The target is a replication factor A C-terminal domain-containing protein from Vigna, possibly a single domain of it. The site spans several strands, their neighbouring loops and the end of a helix, and mixes hydrophobic with acidic side chains.

Target sequence: MAEGSRRRVMCTILSVDHTDMFYRVCTVCERTLPNPSSTCHSSNPPSKRLFRILMSVATDTEVFTAVCFDRVARLLFGCSADEFFNFAKLHPFSGITLNEIMEGEMFTMSLSKSKNANAQHVRIASAVPLSSSFEPAINVLKQCYQTPHASQS

Starting binder, a helical minibinder of 68 residues: SEIEEIVEIILEIIEKNTGDPETAVEEVQDVVPPTVSEDEIFEIIREVMKKSSKSQRVFVVQVLFSVL

This is the structural model for those sequences.
């Protein structure tokens, strides 16, 4: 039952928690794997990462924390969680730079609040950039780490 | 550069008028030229937000969302 209220707000991102952006799931059963050594009991299938990102968000009246899950995060970042993870391994400080890229970007967000009392944070159900010049974060990050034009001669 | 100049002026207005959103809104409206596109307005808001101190960001949002 998809119960809960949903509201649409104009807002901006104040910060992205870049220190805890992922969780692992089994590629076969999609069960959450709580730590790096955990495996599914089946024949040791591979795992994949999904995004789960806490963001501080401001509207004209309030500041709150919202959670951004994989589907919306893939749209904002332009890549999968595994792709971002691998990029970050090659480029230290990508999380700090990601936060700087996202800070101040403006959106119309659809926010979903669960009726479940255990849900700590409102969920970002959708996020539509207000600026027509918005670029997915991975594109901006790649520009930050591109080799200068001299290598292209 | 023109955008950067506008951003710096708005930052001064925000600092000067902390706690007085009505005055801040009026002064900000006066410095944003009518030739500034909607995308440029969003860039101005983004830059002011990023350059403001964290303690002022709620005030900044109140002022700039009211203006723009």
């Amino acid at each position: 039952m998809a119960e809960g209220s949903r509201r649409r707000v104009m807002c901006t991102i104040l910060s992205v928690d870049h220190t805890d952006m992922f969780y692992r799931v089994c590629t076969v059963c999609e069960r959450t794997l709580p730590n790096p050594s955990s495996t599914c009991h089946s024949s040791n299938p591979p795992s994949k990462r999904l995004f789960r990102i806490l963001m501080s968000v401001a509207t004209d009246t309030e500041v709150f924390t919202a959670v951004c899950f994989d589907r919306v995060a893939r749209l904002l970042f332009g890549c999968s969680a595994d792709e971002f993870f691998n990029f970050a391994k090659l480029h230290p400080f990508s999380g700090i730079t990601l936060n700087e890229i996202m800070e101040g970007e403006m959106f119309t967000m659809s926010l979903s609040k669960s009726k479940n009392a255990n849900a700590q944070h409102v969920r970002i159900a959708s996020a539509v950039p207000l600026s027509s010049s918005f670029e997915p974060a991975i594109n901006v990050l790649k520009q930050c780490y591109q080799t200068p034009h001299a290598s292209q001669s | 550069s023109e955008i950067e100049e506008i951003v710096e002026i708005i930052l001064e207005i925000i600092e000067k008028n902390t706690g007085d959103p009505e005055t801040a809104v009026e002064e900000v409206q006066d410095v944003v030229p009518p030739t500034v596109s909607e995308d440029e307005i969003f860039e101005i808001i983004r830059e002011v937000m990023k350059k403001s101190s964290k303690s002022q960001r709620v005030f900044v949002v109140q002022v700039l969302f009211s203006v723009l």

All structures and binding effects here are inferred by computation, and none has been observed. Each design makes one or more swaps in the incumbent, the best design so far. The first incumbent is the starting binder, which has no reliably predicted position on the target.

## Design 1: E38R, D39N, R46K

Following E38R, D39N and R46K, all in helix 3, predicted affinity increases. The binder now has a defined pose. Its N39 hydrogen-bonds to target S132, while R38 makes no lasting contact. Its K46 hydrogen-bonds to the backbone of target I101, lies against G104 and E105, and forms a salt bridge with E105. Removing two acids may suit this acidic site, but no swap can be credited alone. This becomes the incumbent.

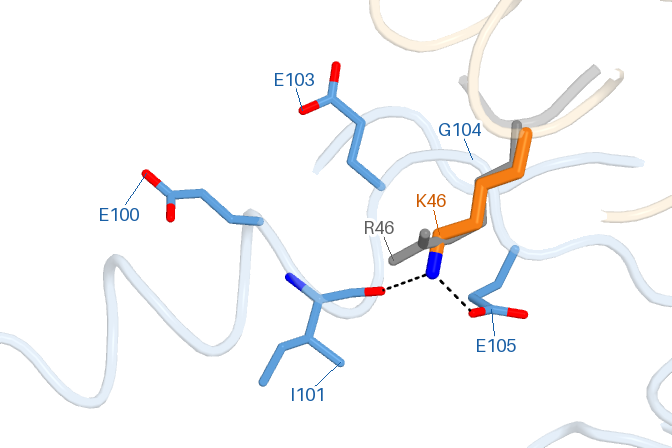
R46K near target I101, G104 and E105, with the old side chain gray, the new one orange and target residues blue. In every panel, a dashed line is a polar contact in that particular model; some don't hold up in repeat predictions, and the text doesn't count them.

## Design 2: K50F

Relative to the incumbent, K50F makes the predicted interaction much weaker. Binder K50, in helix 3, hydrogen-bonds to the backbone of target E100 and rests against E103. Phenylalanine offers neither a donor nor a positive charge, which may be why the model can no longer place the binder.

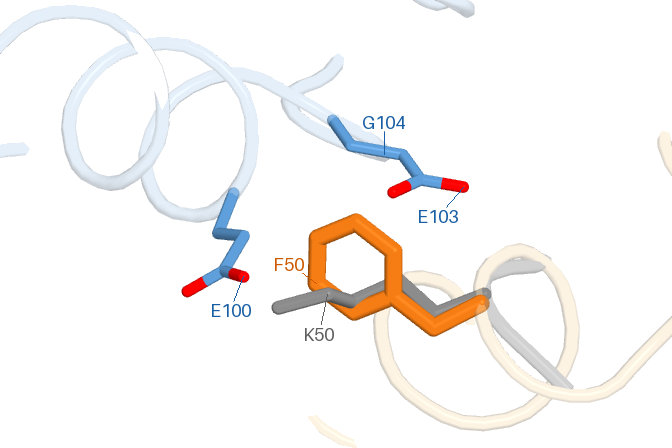
K50F laid onto the earlier pose, near target E100 and E103.

## Design 3: T35I, N39D, K46R

With T35I, N39D and K46R in place, the target is predicted to be engaged worse than by the incumbent. The pose becomes uncertain. Binder T35, in a loop, has no persistent contact to lose, so suspicion falls on the two reversions, which replace the residues bonded to target S132, I101 and E105. Their effects cannot be separated.

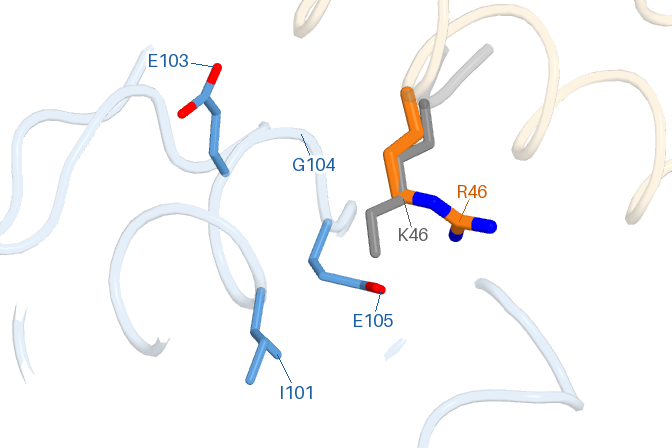
K46R near target I101, G104 and E105.

## Design 4: M49R

The computed effect of M49R on binding is strongly detrimental. Binder M49, in helix 3, sits against target T12 and G104, and with arginine no dependable pose emerges. This small uncharged patch probably cannot compensate for burying a charge.

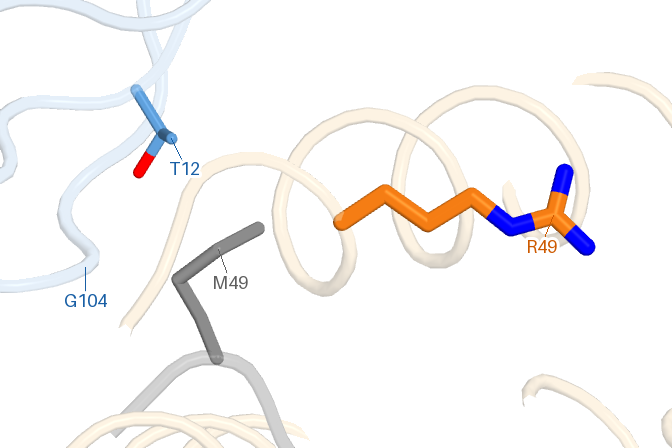
M49R laid onto the earlier pose, near target T12 and G104.

## Design 5: F42R

Under F42R, predicted binding is severely impaired. Binder F42, in helix 3, covers target M106, L130 and S131. Arginine brings a charge to this largely hydrophobic surface, a likely reason that the pose is lost.

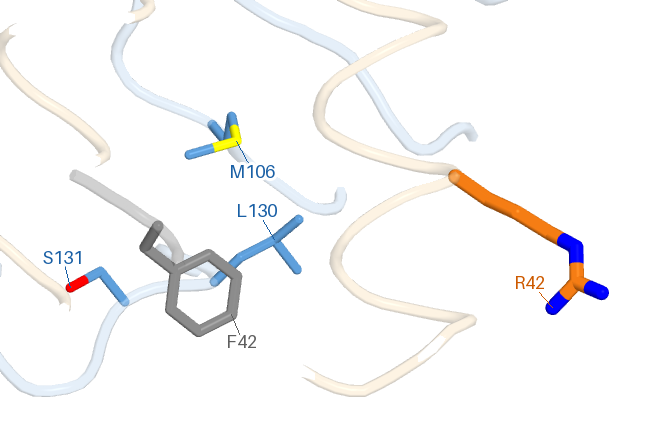
F42R laid onto the earlier pose, near target M106, L130 and S131.

## Design 6: F42H

Following F42H, predicted affinity decreases sharply, and the binder's placement is again unclear. Histidine keeps a flat ring but is smaller and more polar. Together with design 5, this suggests that target M106 and L130 need a hydrophobic partner, and ring shape alone is insufficient.

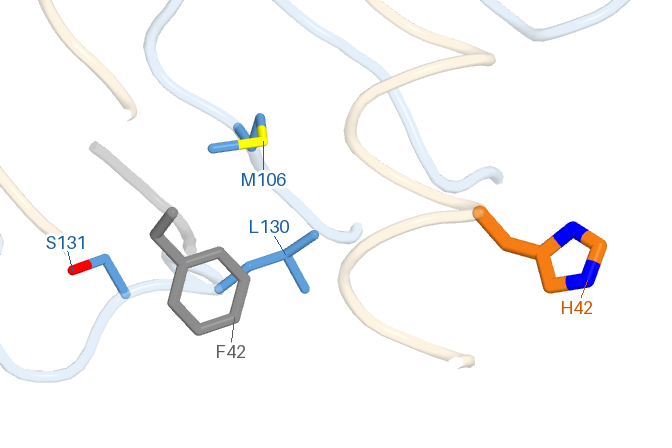
F42H laid onto the earlier pose, near target M106, L130 and S131.

## Design 7: K50N

Compared with the incumbent, K50N makes the modelled interaction weaker. The binder stays docked, but the short, neutral asparagine only grazes target E100 and E103, losing the backbone hydrogen bond. Binder F65 gains contact with target T12 and D60, while binder M49, R57 and V61 leave T12, L14 and D60 respectively. Polarity without lysine's reach and charge seems inadequate.

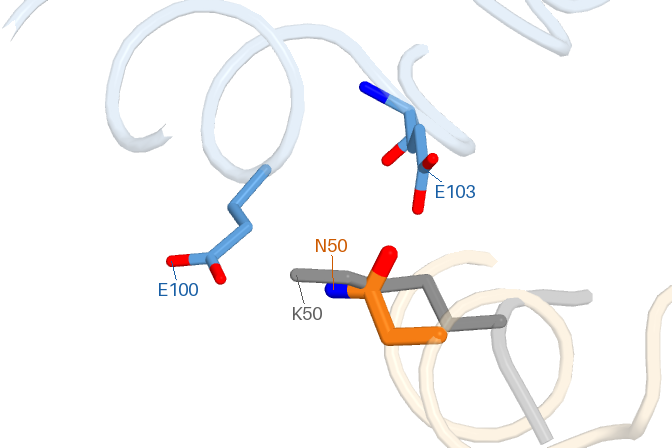
K50N near target E100 and E103.

## Design 8: M49S, R57E, V61S

With M49S, R57E and V61S in place, predicted engagement is far worse than the incumbent's. No convincing pose remains. In helix 4, binder R57 lies on target L14 and forms a salt bridge with E103, which glutamate would repel. The serines strip away bulk that meets target T12 and G104 (from M49) and T59 and D60 (from V61). Any of these could contribute.

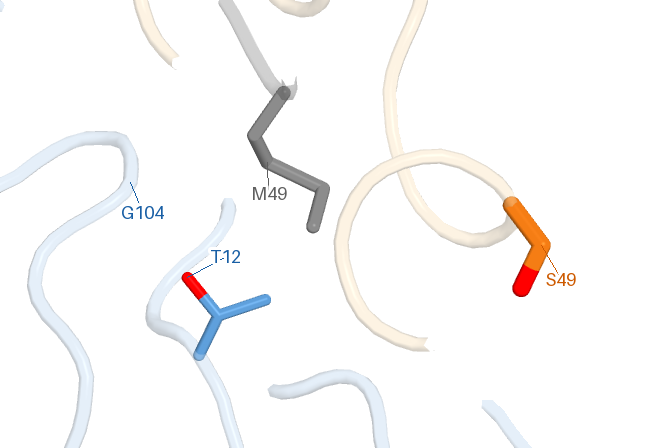
M49S laid onto the earlier pose, near target T12 and G104.

## Design 9: K46E

The predicted effect of K46E is highly unfavorable. The model finds no settled pose. Glutamate cannot donate lysine's hydrogen bond to the target I101 backbone, and it presumably turns the attraction to E105 into repulsion.

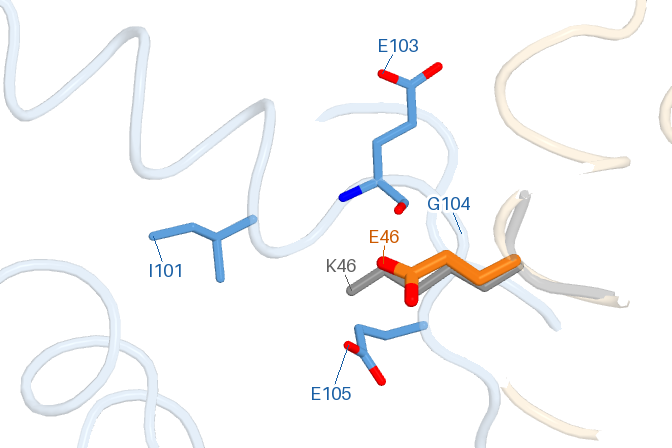
K46E laid onto the earlier pose, near target I101 and E105.

## Design 10: K46Y

Under K46Y, modelled binding is impaired. Tyrosine still rests on target G104, but the I101 hydrogen bond and E105 salt bridge disappear. Binder K50 trades packing on target E103 for a bond to its backbone, and binder V58 and L68 reach target V63 and M10. Binder M49, however, loses target T12 and G104. The new contacts apparently do not make up for these losses.

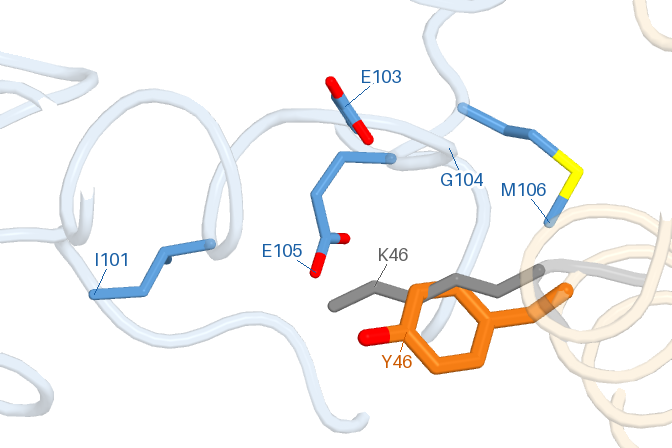
K46Y near target I101, G104 and E105.

## Design 11: E43K, K50Y, L68V

Following E43K, K50Y and L68V, computed affinity decreases. The binding pose is unresolved. In the incumbent, binder E43 has no stable contact, and the terminal L68 only brushes target M10 and L130. Losing lysine beside target E100 and E103 is the likeliest cause, consistent with designs 2 and 7, though it is not isolated here.

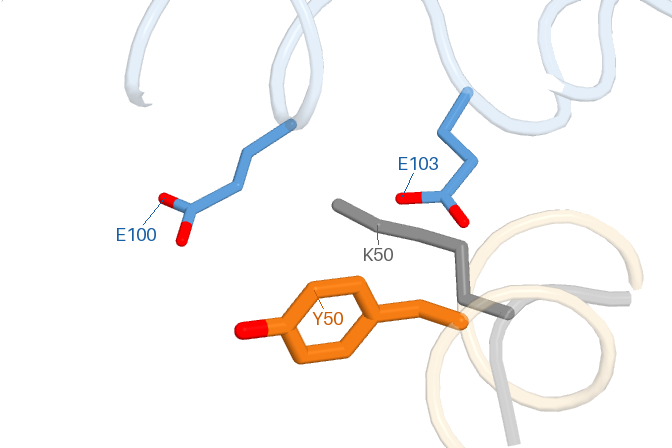
K50Y near target E100 and E103.

## Design 12: I45L

Relative to the incumbent, I45L makes the predicted interaction much stronger. Both side chains sit against target M106 from helix 3. Binder M49 now also reaches M106, while F42 loses it. Leucine branches farther from the backbone and favors helices more, which may improve the fit, but the contacts alone do not explain so large a gain. This becomes the incumbent.

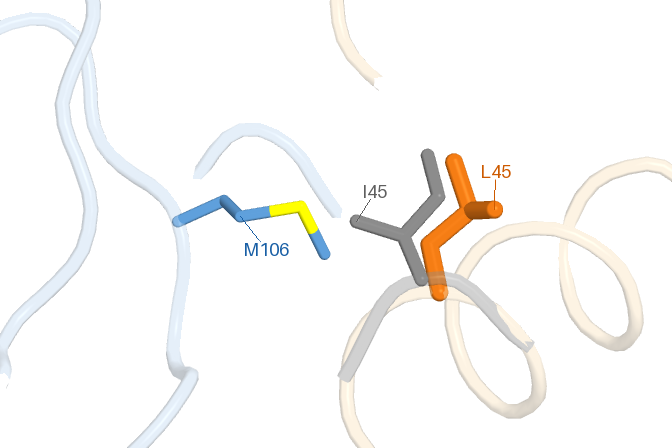
I45L beside target M106.

## Design 13: R57N

With R57N in place, the target is predicted to be engaged far worse than by the incumbent. The binder has no trustworthy placement. Its R57 lies along target L14, and asparagine is probably too short to do so, besides lacking a charge to complement nearby E103.

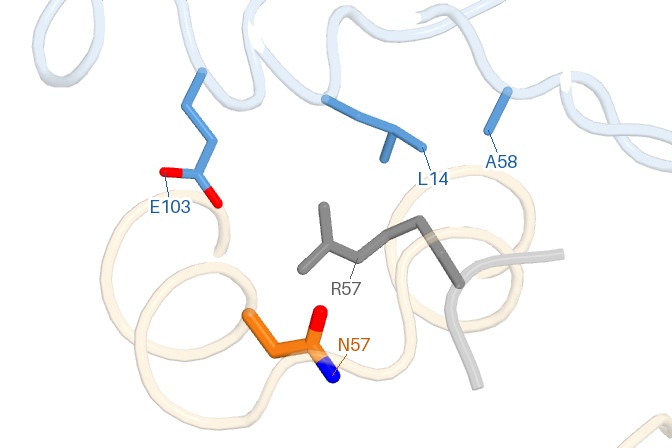
R57N laid onto the earlier pose, near target L14, A58 and E103.

## Design 14: K54Q, R57M

The computed effect of K54Q with R57M is very detrimental. The pose is lost. Binder K54, in helix 4, has no regular target contact, and methionine could in principle cover target L14 as R57 does. Both swaps remove positive charge near an acidic surface, so charge may matter as well as length.

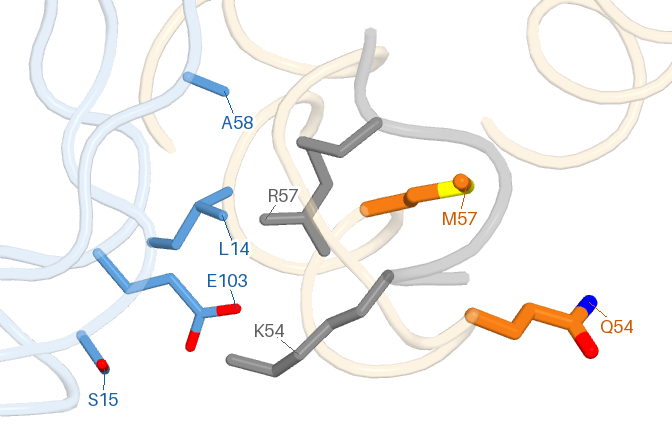
R57M and K54Q laid onto the earlier pose, near target L14 and E103.

## Design 15: M49Q, R57Y

Under M49Q and R57Y, predicted binding is greatly impaired. No clear docking survives. Glutamine puts a polar amide where binder M49 meets target T12, G104 and M106, and tyrosine puts a rigid, neutral ring where R57 meets target L14. Either could be responsible.

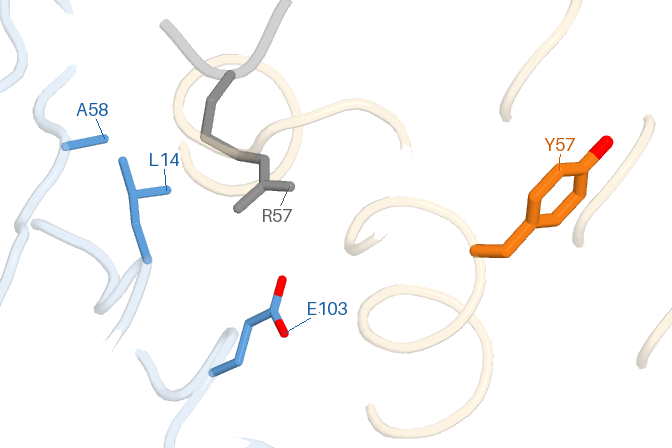
R57Y laid onto the earlier pose, near target L14, A58 and E103.

## Design 16: M49I

Following M49I, predicted affinity increases. Isoleucine keeps methionine's contacts with target T12, G104 and M106, and binder F42 regains M106. Unlike the arginine, serine and glutamine tried here, it preserves hydrophobicity, and its lower flexibility may help it pack. This becomes the incumbent.

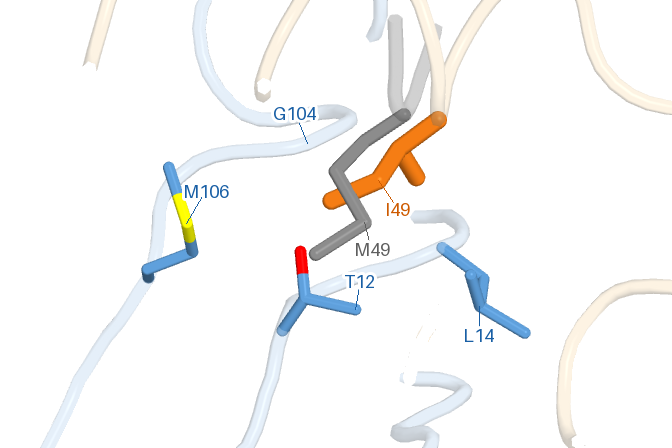
M49I near target T12, G104 and M106.

## Design 17: Q29R, V58I

Against the incumbent, Q29R with V58I makes the modelled interaction stronger. Binder position 29, in helix 2, has no sustained contact before or after. In helix 4, I58 keeps valine's hold on target T61 and E62 and extends to V63, although binder R57 loses its salt bridge with target E103. The added packing is a plausible cause, but the extra positive charge could also help. Both swaps are kept.

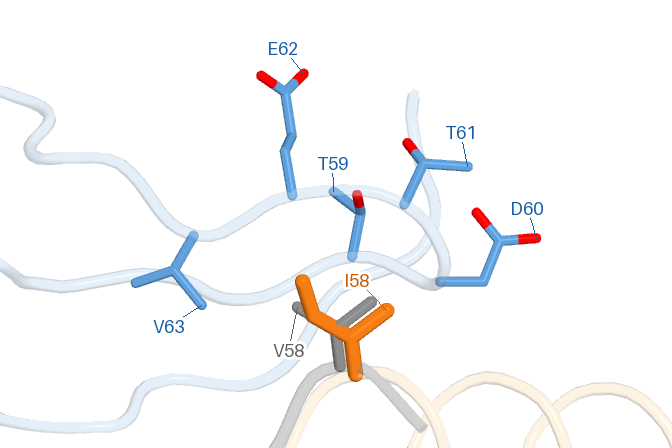
V58I near target T61, E62 and V63.

## The resulting binder

Design 17 is the best overall, with a confidently modelled interface and far better predicted binding than the start. It carries Q29R, E38R, D39N, I45L, R46K, M49I and V58I.

Final sequence: SEIEEIVEIILEIIEKNTGDPETAVEEVRDVVPPTVSRNEIFEILKEVIKKSSKSQRIFVVQVLFSVL

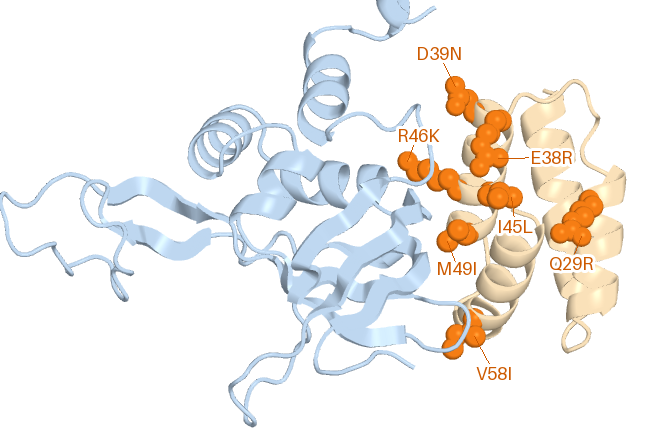
The final complex, with the target pale blue, the binder pale orange and side chains that differ from the start as orange spheres.

## What this target wants

The predictions favor a hydrophobic centre around target M106, supplied by binder F42, L45, I49 and F65. Shape appears to matter, since leucine at 45 and isoleucine at 49 each improve on another hydrophobic residue. Binder I58, V61 and Q62 extend the interface across target T59 to V63, while N39 hydrogen-bonds to target S132, although their individual contributions are untested.

Beside the acidic stretch from target E100 to E105, the predictions favor long, positive side chains: lysines at binder 46 and 50, which bond to the target backbone, and arginine at 57, which also covers target L14. They disfavor polar or charged residues at 42 and 49, and acidic, short or aromatic replacements for those basic residues.